Side-chain substitutions in a nanobody designed against a DUF5753 protein

The starting design was a 112-residue nanobody, modelled against a helical face and neighbouring strands of a DUF5753 domain-containing protein from Actinomycetes. All structures and binding effects described here were computed, not measured.

Target: MGVDVVLVRVERKGTSPKRRHARQVAVVLDTQDRFARLCVSSSLPMLSRADPYGTLVLTRQETNQFVSEVEAESVRSEDPELKDLLGEVLGLARCCEAQEGSELRLEGD

Starting design: EVQLVESGGGLVQAGGSLRLSCVASGITRDISNMAWYRQPPGNERDWVATILRRIEIYADSVKGRFTVSRDNAKNTLYLQMNSLEPEDTATYYCWDLWRNIWGQGTLVTVSS

Predicted starting complex, target first:
């Protein structure tokens, strides 16, 4: 069961904080469960929170820590396919950091 | 040492087009994850577009008007800007997301 990484833009309409409209902007698909396996085995604060059977929504502050963890794992990895995947995850997370109204979601199946 | 150099900026009339280039030098591996940002006068940098290995993502304000692309043989990132509006006036920067390196910027001025 994979963990996809999804960039979502959240728009708030009206005066109620509960009236949010979320739109998927992009997704990095976790092919062959590579990211899920990394997350499940990780002791790092953000990576270890991923749930292959649920959805984790990261705040912008949490996304900053997530970026650091993905960078570290990318440097450590000797698997070229995992490194390529982590590079795309890193790119999407940095887009989330740079843009207000965005959320990064770690979506299990 | 890796350096990014943007070019192609200039003065253009509203409705016009420009193509920006960002050339990476000192690269021992292909550029893979790149972005364009812009800084309007007196404002902070705003995200414009990102190109990943298999994905292109655009800010809503430029979607349909701007196209990001990459020529790996030349280690060059492009931004094709069409239907330019005065609000597009800014210094445009390329950013290497993996290496966290920014270029020096190229100024685009769109006159009304």
């Amino acid at each position: 069961m994979g963990v996809d990484v999804v960039l979502v833009r959240v728009e708030r309409k009206g005066t109620s904080p509960k009236r949010r409209h979320a739109r998927q902007v992009a997704v990095v698909l976790d092919t062959q469960d590579r990211f899920a396996r990394l997350c499940v085995s990780s002791s790092l604060p953000m990576l270890s929170r991923a749930d292959p059977y649920g959805t984790l929504v990261l705040t912008r502050q949490e996304t900053n820590q997530f970026v650091s963890e993905v960078e570290a794992e990318s440097v450590r990895s000797e698997d070229p396919e995992l490194k390529d995947l982590l590079g795309e995850v890193l790119g999407l997370a940095r887009c989330c950091e740079a843009q207000e109204g965005s959320e990064l979601r770690l979506e299990g199946d | 040492e890796v350096q990014l150099v943007e070019s192609g900026g200039g003065l253009v009339q509203a409705g016009g087009s420009l193509r920006l280039s960002c050339v990476a030098s000192g690269i021992t591996r292909d550029i893979s994850n790149m972005a364009w940002y812009r800084q309007p006068p007196g404002n902070e940098r705003d995200w414009v577009a990102t190109i990943l290995r298999r994905i292109e993502i655009y800010a809503d304000s430029v979607k349909g008007r701007f196209t990001v692309s990459r020529d790996n043989a030349k280690n060059t990132l492009y931004l094709q800007m069409n239907s330019l509006e005065p609000e597009d006036t800014a210094t445009y920067y390329c950013w290497d997301l993996w290496r966290n390196i920014w270029g020096q910027g190229t100024l685009v001025t769109v006159s009304s």

Residues are numbered sequentially along each chain, without an antibody scheme. The binder's Asn33, Leu52, Trp95, Leu97 and Trp98 lay along the target's helix around Gly87, Gly91 and Arg94. Further along, its Tyr37, Trp47 and Thr50 covered the target's Cys95, Ala98 and Gln99, while Ile55 and Ile57 reached a target strand at Ala26. Salt bridges joined binder Arg53 to target Asp84 and binder Asp60 to target Arg9. This design was the first incumbent, the best so far, on which each trial was built and against which it was judged.

The first trial put glutamate in place of Arg54, a CDR2 residue that grazed the target's Glu88, and isoleucine in place of Leu97, a CDR3 residue that lay against the target's Arg94 and hydrogen-bonded to it through the backbone. Predicted binding was reduced, and no reliable pose emerged. Repulsion between the two glutamates or the altered branching at position 97 could have been responsible.

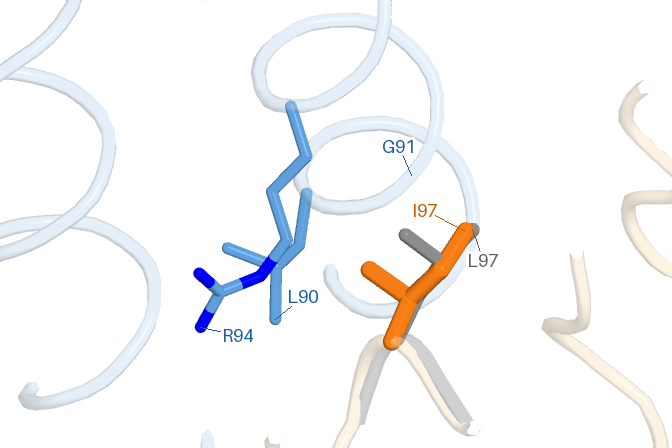
Isoleucine in place of Leu97 near target Leu90, Gly91 and Arg94, overlaid on the earlier pose, with the old side chain gray, the new one orange and target residues blue. Here and below, any dashes link polar atoms that lie close in one sampled model; the text follows the consensus of the predictions, so the two can differ.

Next came leucine in place of Ile57, which rested on the target's Ala26 from CDR2, with alanine in place of Leu97, the partner of target Arg94. This variant underperformed in silico and could not be placed with confidence. Alanine offers much less nonpolar surface, but its effect could not be separated from the reshaping at position 57.

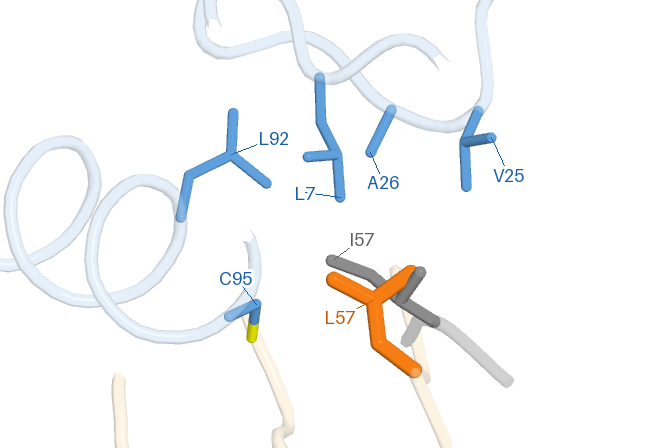
Leucine in place of Ile57, with target Val25, Ala26, Leu92 and Cys95.

The third trial used valine in place of Ile57, trimming one carbon from that neighbour of target Ala26. The variant was expected to be a stronger binder and became the incumbent. Val57 settled against the target's Cys95, the binder's Ile55 reached target Val28, and its Asp60 gained hydrogen bonds to target Gln99. A smaller side chain, still branched and nonpolar, may have let CDR2 seat more comfortably between strand and helix.

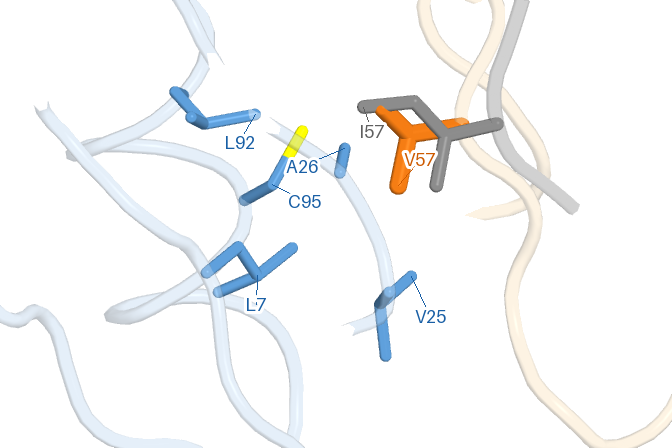
Valine in place of Ile57, with target Val25, Ala26, Leu92 and Cys95.

Tyrosine in place of Arg53 was then combined with lysine in place of Ile55. The arginine had paired with the target's Asp84 and made a backbone hydrogen bond to its Glu88, while the isoleucine lay on its Val28. Predicted binding was far weaker, with no dependable pose. Losing a salt bridge and setting a charge beside a nonpolar patch were both plausible costs.

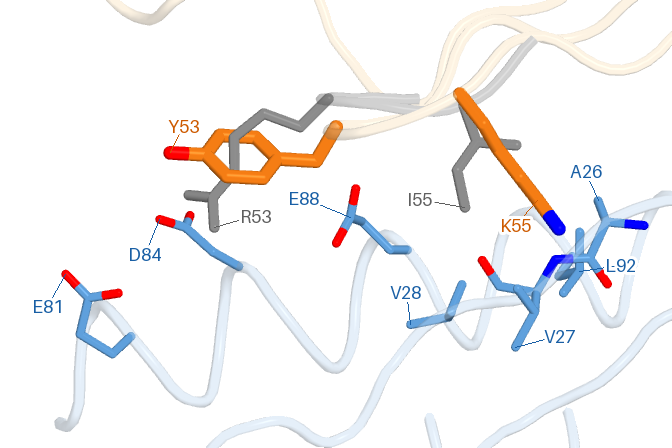
Lysine in place of Ile55 and tyrosine in place of Arg53, overlaid on the earlier pose, near target Val28, Asp84 and Glu88.

The fifth trial placed leucine in place of Asn100, a CDR3 residue with no consistent target contact. Predicted binding was essentially unchanged, and the incumbent stayed. Leu100 only brushed the target's Glu71 and Arg94, and the binder's Trp98 picked up target Lys83, apparently too little to matter in this pose.

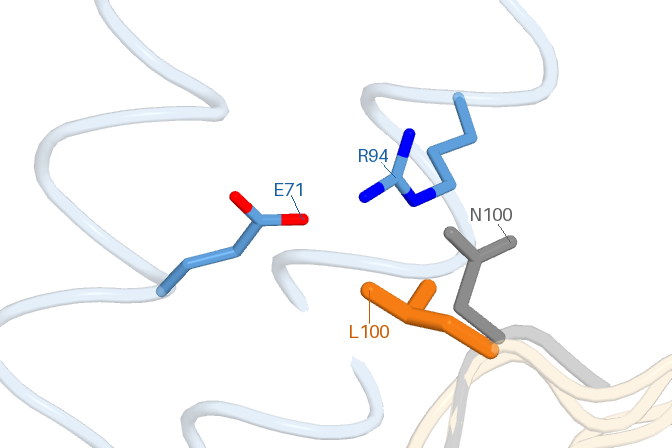
Leucine in place of Asn100, with target Glu71 and Arg94.

Tyrosine in place of Arg29, which made no lasting contact from CDR1, was tried alongside alanine in place of Leu52, which covered the target's Glu88 and Gly91. The pair was predicted to be very harmful, and the pose became uncertain. Glycine leaves an open patch on a helix that alanine may have been too short to fill, although the CDR1 substitution could also have contributed.

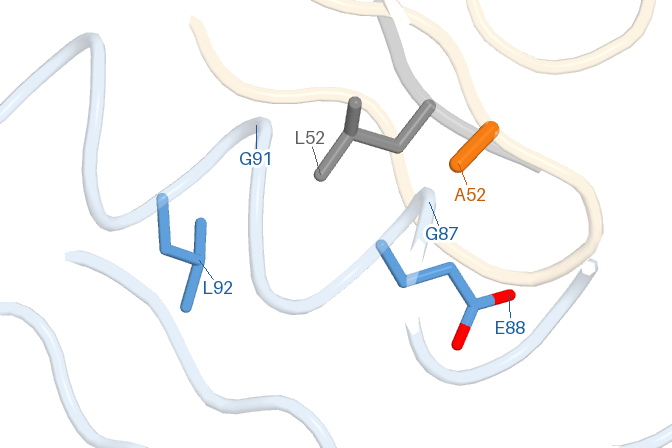
Alanine in place of Leu52, with target Gly87, Glu88, Gly91 and Leu92.

The seventh trial reversed a CDR1 charge with arginine in place of Asp30, which had no regular partner on the target. Predicted binding fell sharply. Arg30 did form a salt bridge with the target's Asp84, but the binder's Arg53 lost its backbone hydrogen bond to target Glu88. The new arginine may have disturbed its like-charged neighbour, though the contacts hardly explained so large a drop.

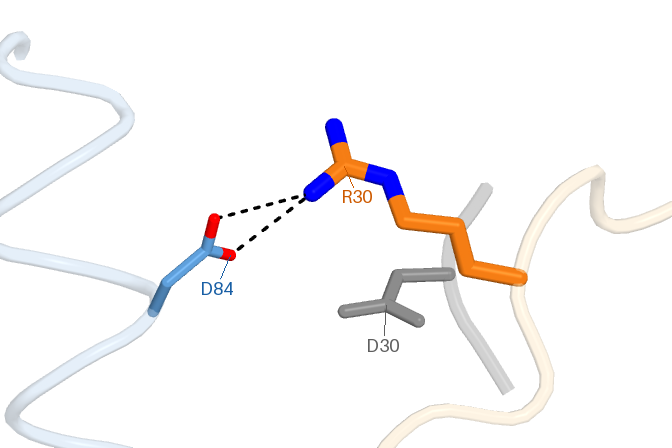
Arginine in place of Asp30, with target Asp84.

Histidine in place of Ala59, at the end of CDR2, was paired with glutamine in place of Trp98 in CDR3. The alanine had skimmed the target's Gln99, and the tryptophan had leaned on its Ser74 and Gly87. The variant outperformed the incumbent in silico and replaced it. His59 lay against target Gln99, whereas Gln98 only grazed target Lys83 and Gly87. Histidine's longer reach may have helped, as may relief from tryptophan's bulk, but neither was tested alone.

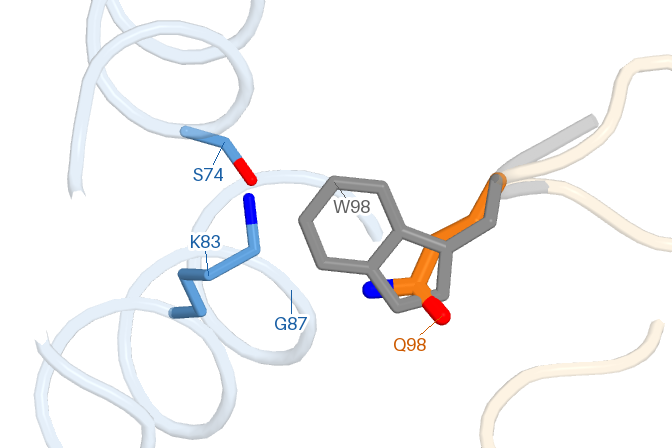
Glutamine in place of Trp98, with target Ser74, Lys83 and Gly87.

The ninth trial introduced phenylalanine in place of Leu52, over the target's Glu88 and Gly91, and methionine in place of Ile55, beside its Val28. This design was expected to be a much weaker binder. Phe52 kept the old contacts and added target Leu92, while Met55 shifted to target Ala26 and Val27. The contacts did not account for the loss, so a poorer fit of shapes was only a possibility.

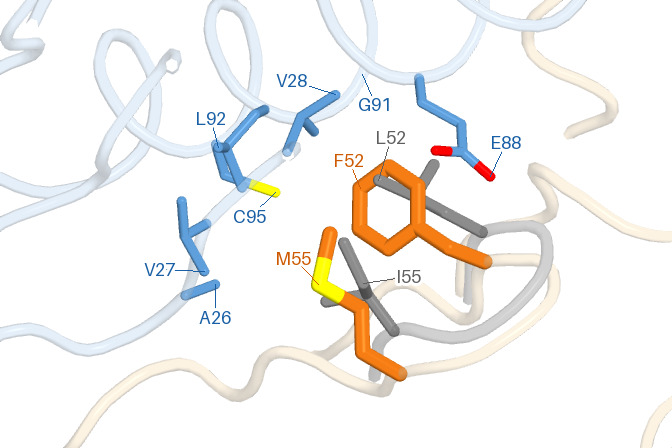
Phenylalanine in place of Leu52 and methionine in place of Ile55, with target Ala26 to Val28, Glu88, Gly91 and Leu92.

Serine in place of Arg53, which rested on the target's Glu88 and bonded to it through the backbone, came with arginine in place of Leu97, by then only lightly touching target Gly91 and Arg94. The variant underperformed badly in silico. Ser53 retained the backbone bond, Arg97 met target Leu90, and the binder's His59 and Asp60 gained contacts. However, its Leu52, Ile55 and Trp95 lost packing against target Glu88, Val28 and Arg94, respectively. A positive charge near Arg94 may have unsettled the interface, as may the shorter side chain at position 53.

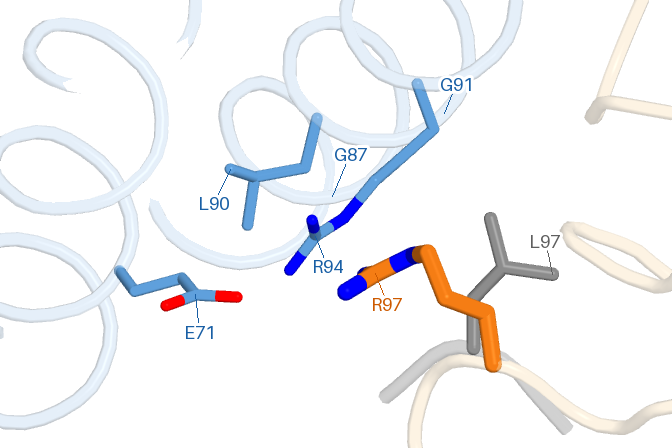
Arginine in place of Leu97, with target Gly87, Leu90, Gly91 and Arg94.

The eleventh trial set isoleucine in place of Thr50, against the target's Cys95, and tyrosine in place of Leu52, against its Glu88 and Gly91. Predicted binding was greatly reduced, and no convincing pose was found. Both side chains grew where CDR2 approached the helix closely, so crowding was a reasonable suspicion.

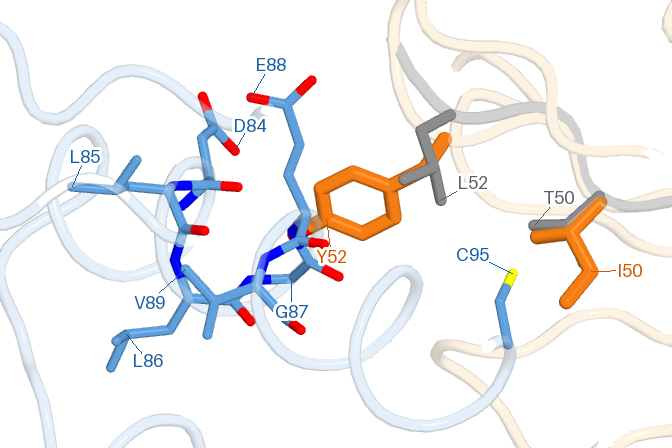
Tyrosine in place of Leu52 and isoleucine in place of Thr50, overlaid on the earlier pose, with target Asp84 to Val89 and Cys95.

Glycine in place of Asn33 and alanine in place of His59 followed. The CDR1 asparagine had hydrogen-bonded to the backbone of the target's Gly87, and the histidine had lain on its Gln99. Predicted binding was weaker. Gly33 and Ala59 merely skimmed target Glu88 and Gln99, respectively. The binder's Leu52 gained target Leu92, which probably could not offset the loss of two anchoring side chains.

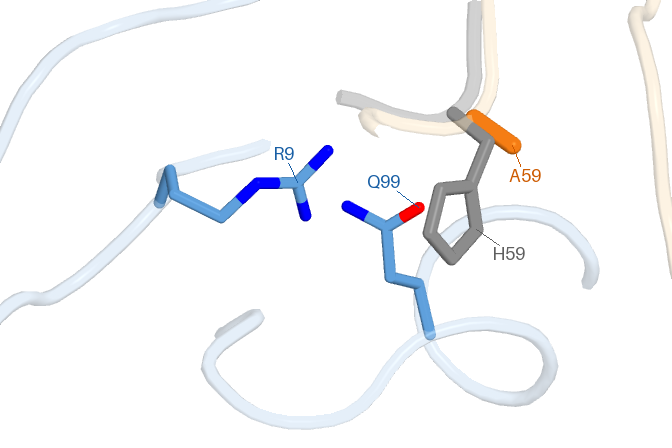
Alanine in place of His59, with target Arg9 and Gln99.

The thirteenth trial combined tyrosine in place of Gln98, which grazed the target's Lys83 and Gly87, with leucine in place of Asn100, still without a stable contact. Predicted binding was improved, and both substitutions were carried forward. Tyr98 lay across target Pro80, Lys83 and Asp84, while Leu100 brushed target Glu71, Ser74, Val75 and Leu90. The binder's Ser32 and Asn33 now hydrogen-bonded to target Asp84. In exchange, Asn33 gave up its bond to target Gly87, and binder Thr50 and Leu52 left target Cys95 and Gly91. An aromatic ring suits proline and the nonpolar stem of lysine, and the two substitutions may together have favored a shifted pose.

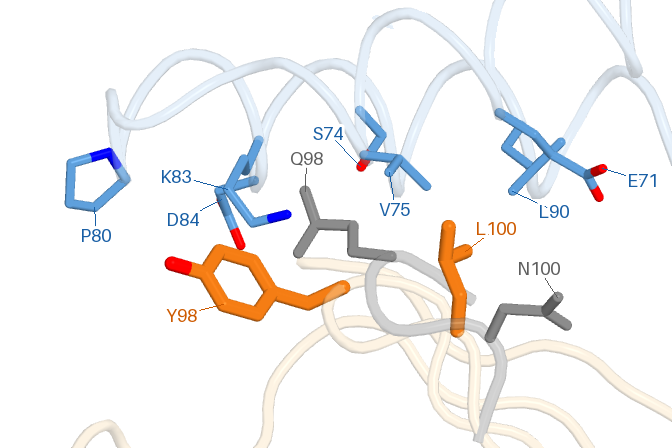
Tyrosine in place of Gln98 and leucine in place of Asn100, with the old binder overlaid on the new pose, near target Val75, Pro80, Lys83, Asp84 and Leu90.

Leucine in place of Arg53, now only just reaching the target's Glu88, was tried with tyrosine in place of Leu97, which covered its Gly87, Leu90 and Gly91. The pair was predicted to be harmless but no better, and was not kept. Leu53 remained a marginal contact, Tyr97 added target Arg94, and the binder's Asn33 lost one hydrogen bond to target Asp84. The arginine's charge seemed dispensable in this pose.

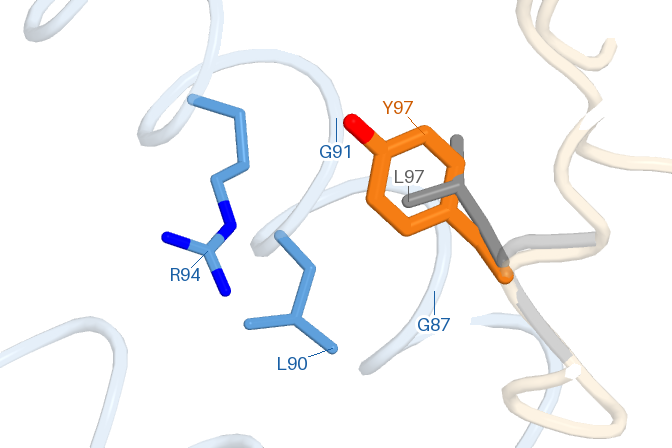
Tyrosine in place of Leu97, with target Gly87, Leu90, Gly91 and Arg94.

The fifteenth trial put glycine in place of Leu100, which lightly touched the target's Glu71, Ser74, Val75 and Leu90. Predicted binding was much weaker. Gly100 held no contact, the CDR1 hydrogen bonds to target Asp84 disappeared, and the binder's Asn33, Thr50 and Leu52 regained their earlier partners. Leucine had made no difference before Tyr98 was present, so it may have supported the shifted pose specifically, or glycine may have left CDR3 too flexible.

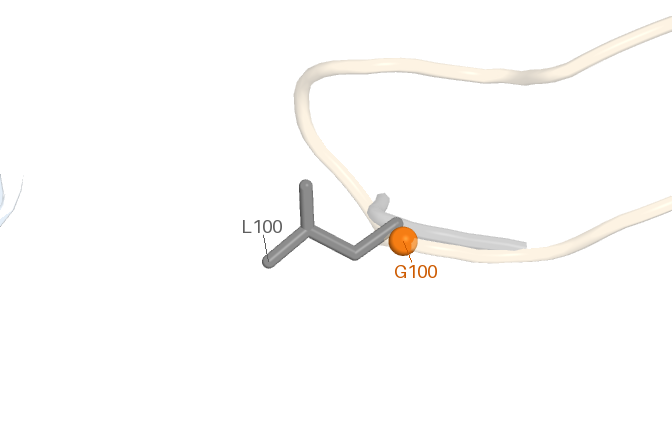
Glycine in place of Leu100, with the old binder overlaid on the new pose and no target residue near enough to draw.

Threonine in place of Tyr58, a CDR2 residue at the fringe of the target's Gln99, accompanied tyrosine in place of Leu97, over target Gly87, Leu90 and Gly91. Predicted binding stayed about level, so the incumbent remained. Thr58 was equally peripheral, Tyr97 again added target Arg94, and the binder's Trp47 and Val57 gained target Gln99 and Val25, respectively. Either leucine or tyrosine seemed adequate to cover this flat part of the helix.

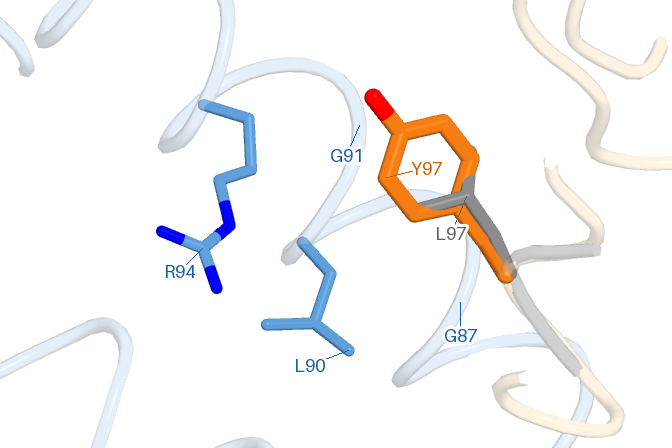
Tyrosine in place of Leu97, with target Gly87, Leu90, Gly91 and Arg94.

The seventeenth trial used serine in place of Val57, which sat on the target's Cys95, and phenylalanine in place of Tyr58, at the edge of its Gln99. The variant was expected to be a far weaker binder and had no trustworthy pose. Since position 58 had accepted threonine, a small polar serine in valine's nonpolar niche was the likelier cause, though it was not isolated.

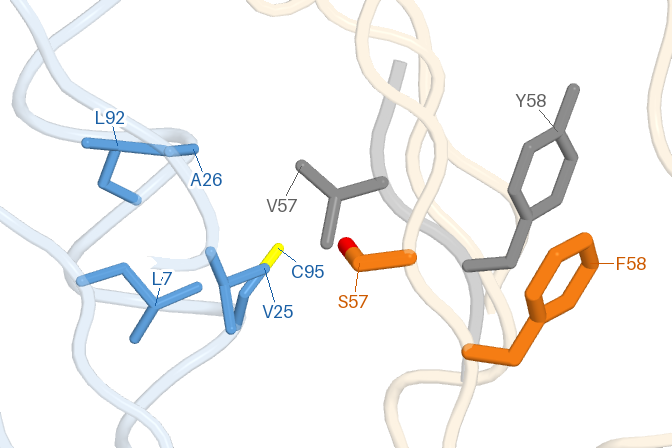
Serine in place of Val57 and phenylalanine in place of Tyr58, with target Val25, Ala26, Leu92 and Cys95.

The best design overall came from the thirteenth trial. It carried valine in place of Ile57, histidine in place of Ala59, tyrosine in place of Trp98 and leucine in place of Asn100. Its interface was modelled with confidence, and its predicted binding was far stronger than that of the starting design.

Final design: EVQLVESGGGLVQAGGSLRLSCVASGITRDISNMAWYRQPPGNERDWVATILRRIEVYHDSVKGRFTVSRDNAKNTLYLQMNSLEPEDTATYYCWDLYRLIWGQGTLVTVSS

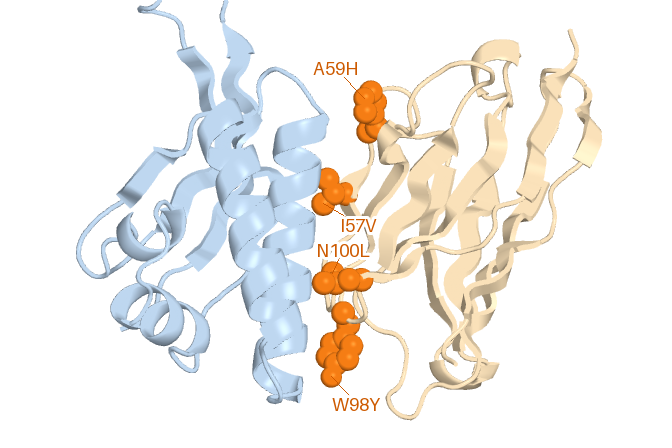
The whole final complex, with the target pale blue, the binder pale orange and the side chains that differ from the start as orange spheres.

Overall, the predictions favored a binder that covered the target's helix from Pro80 to Ala98 with well-fitted nonpolar side chains and held both ends with polar contacts. At one end, the binder's Tyr98 lay over target Pro80 and Lys83, supported by Leu100, while its Ser32 and Asn33 bonded to target Asp84. In the middle, they favored leucine at binder position 52, leucine or tyrosine at 97, isoleucine at 55 toward the target's strand, and a compact valine at 57 beside Trp47, both on target Cys95. At the other end, the binder's His59 and Asp60 held target Gln99, with Asp60 also pairing with target Arg9.

The predictions disfavored arginine at binder position 30 and glycine at 100, each tested alone. Less certainly, because the substitutions came in pairs, they argued against shrinking or enlarging Leu52, stripping the side chains from 33 and 59, introducing positive charge at 55 or 97, and making 57 polar. An added contact, even a salt bridge, did not by itself mean stronger predicted binding.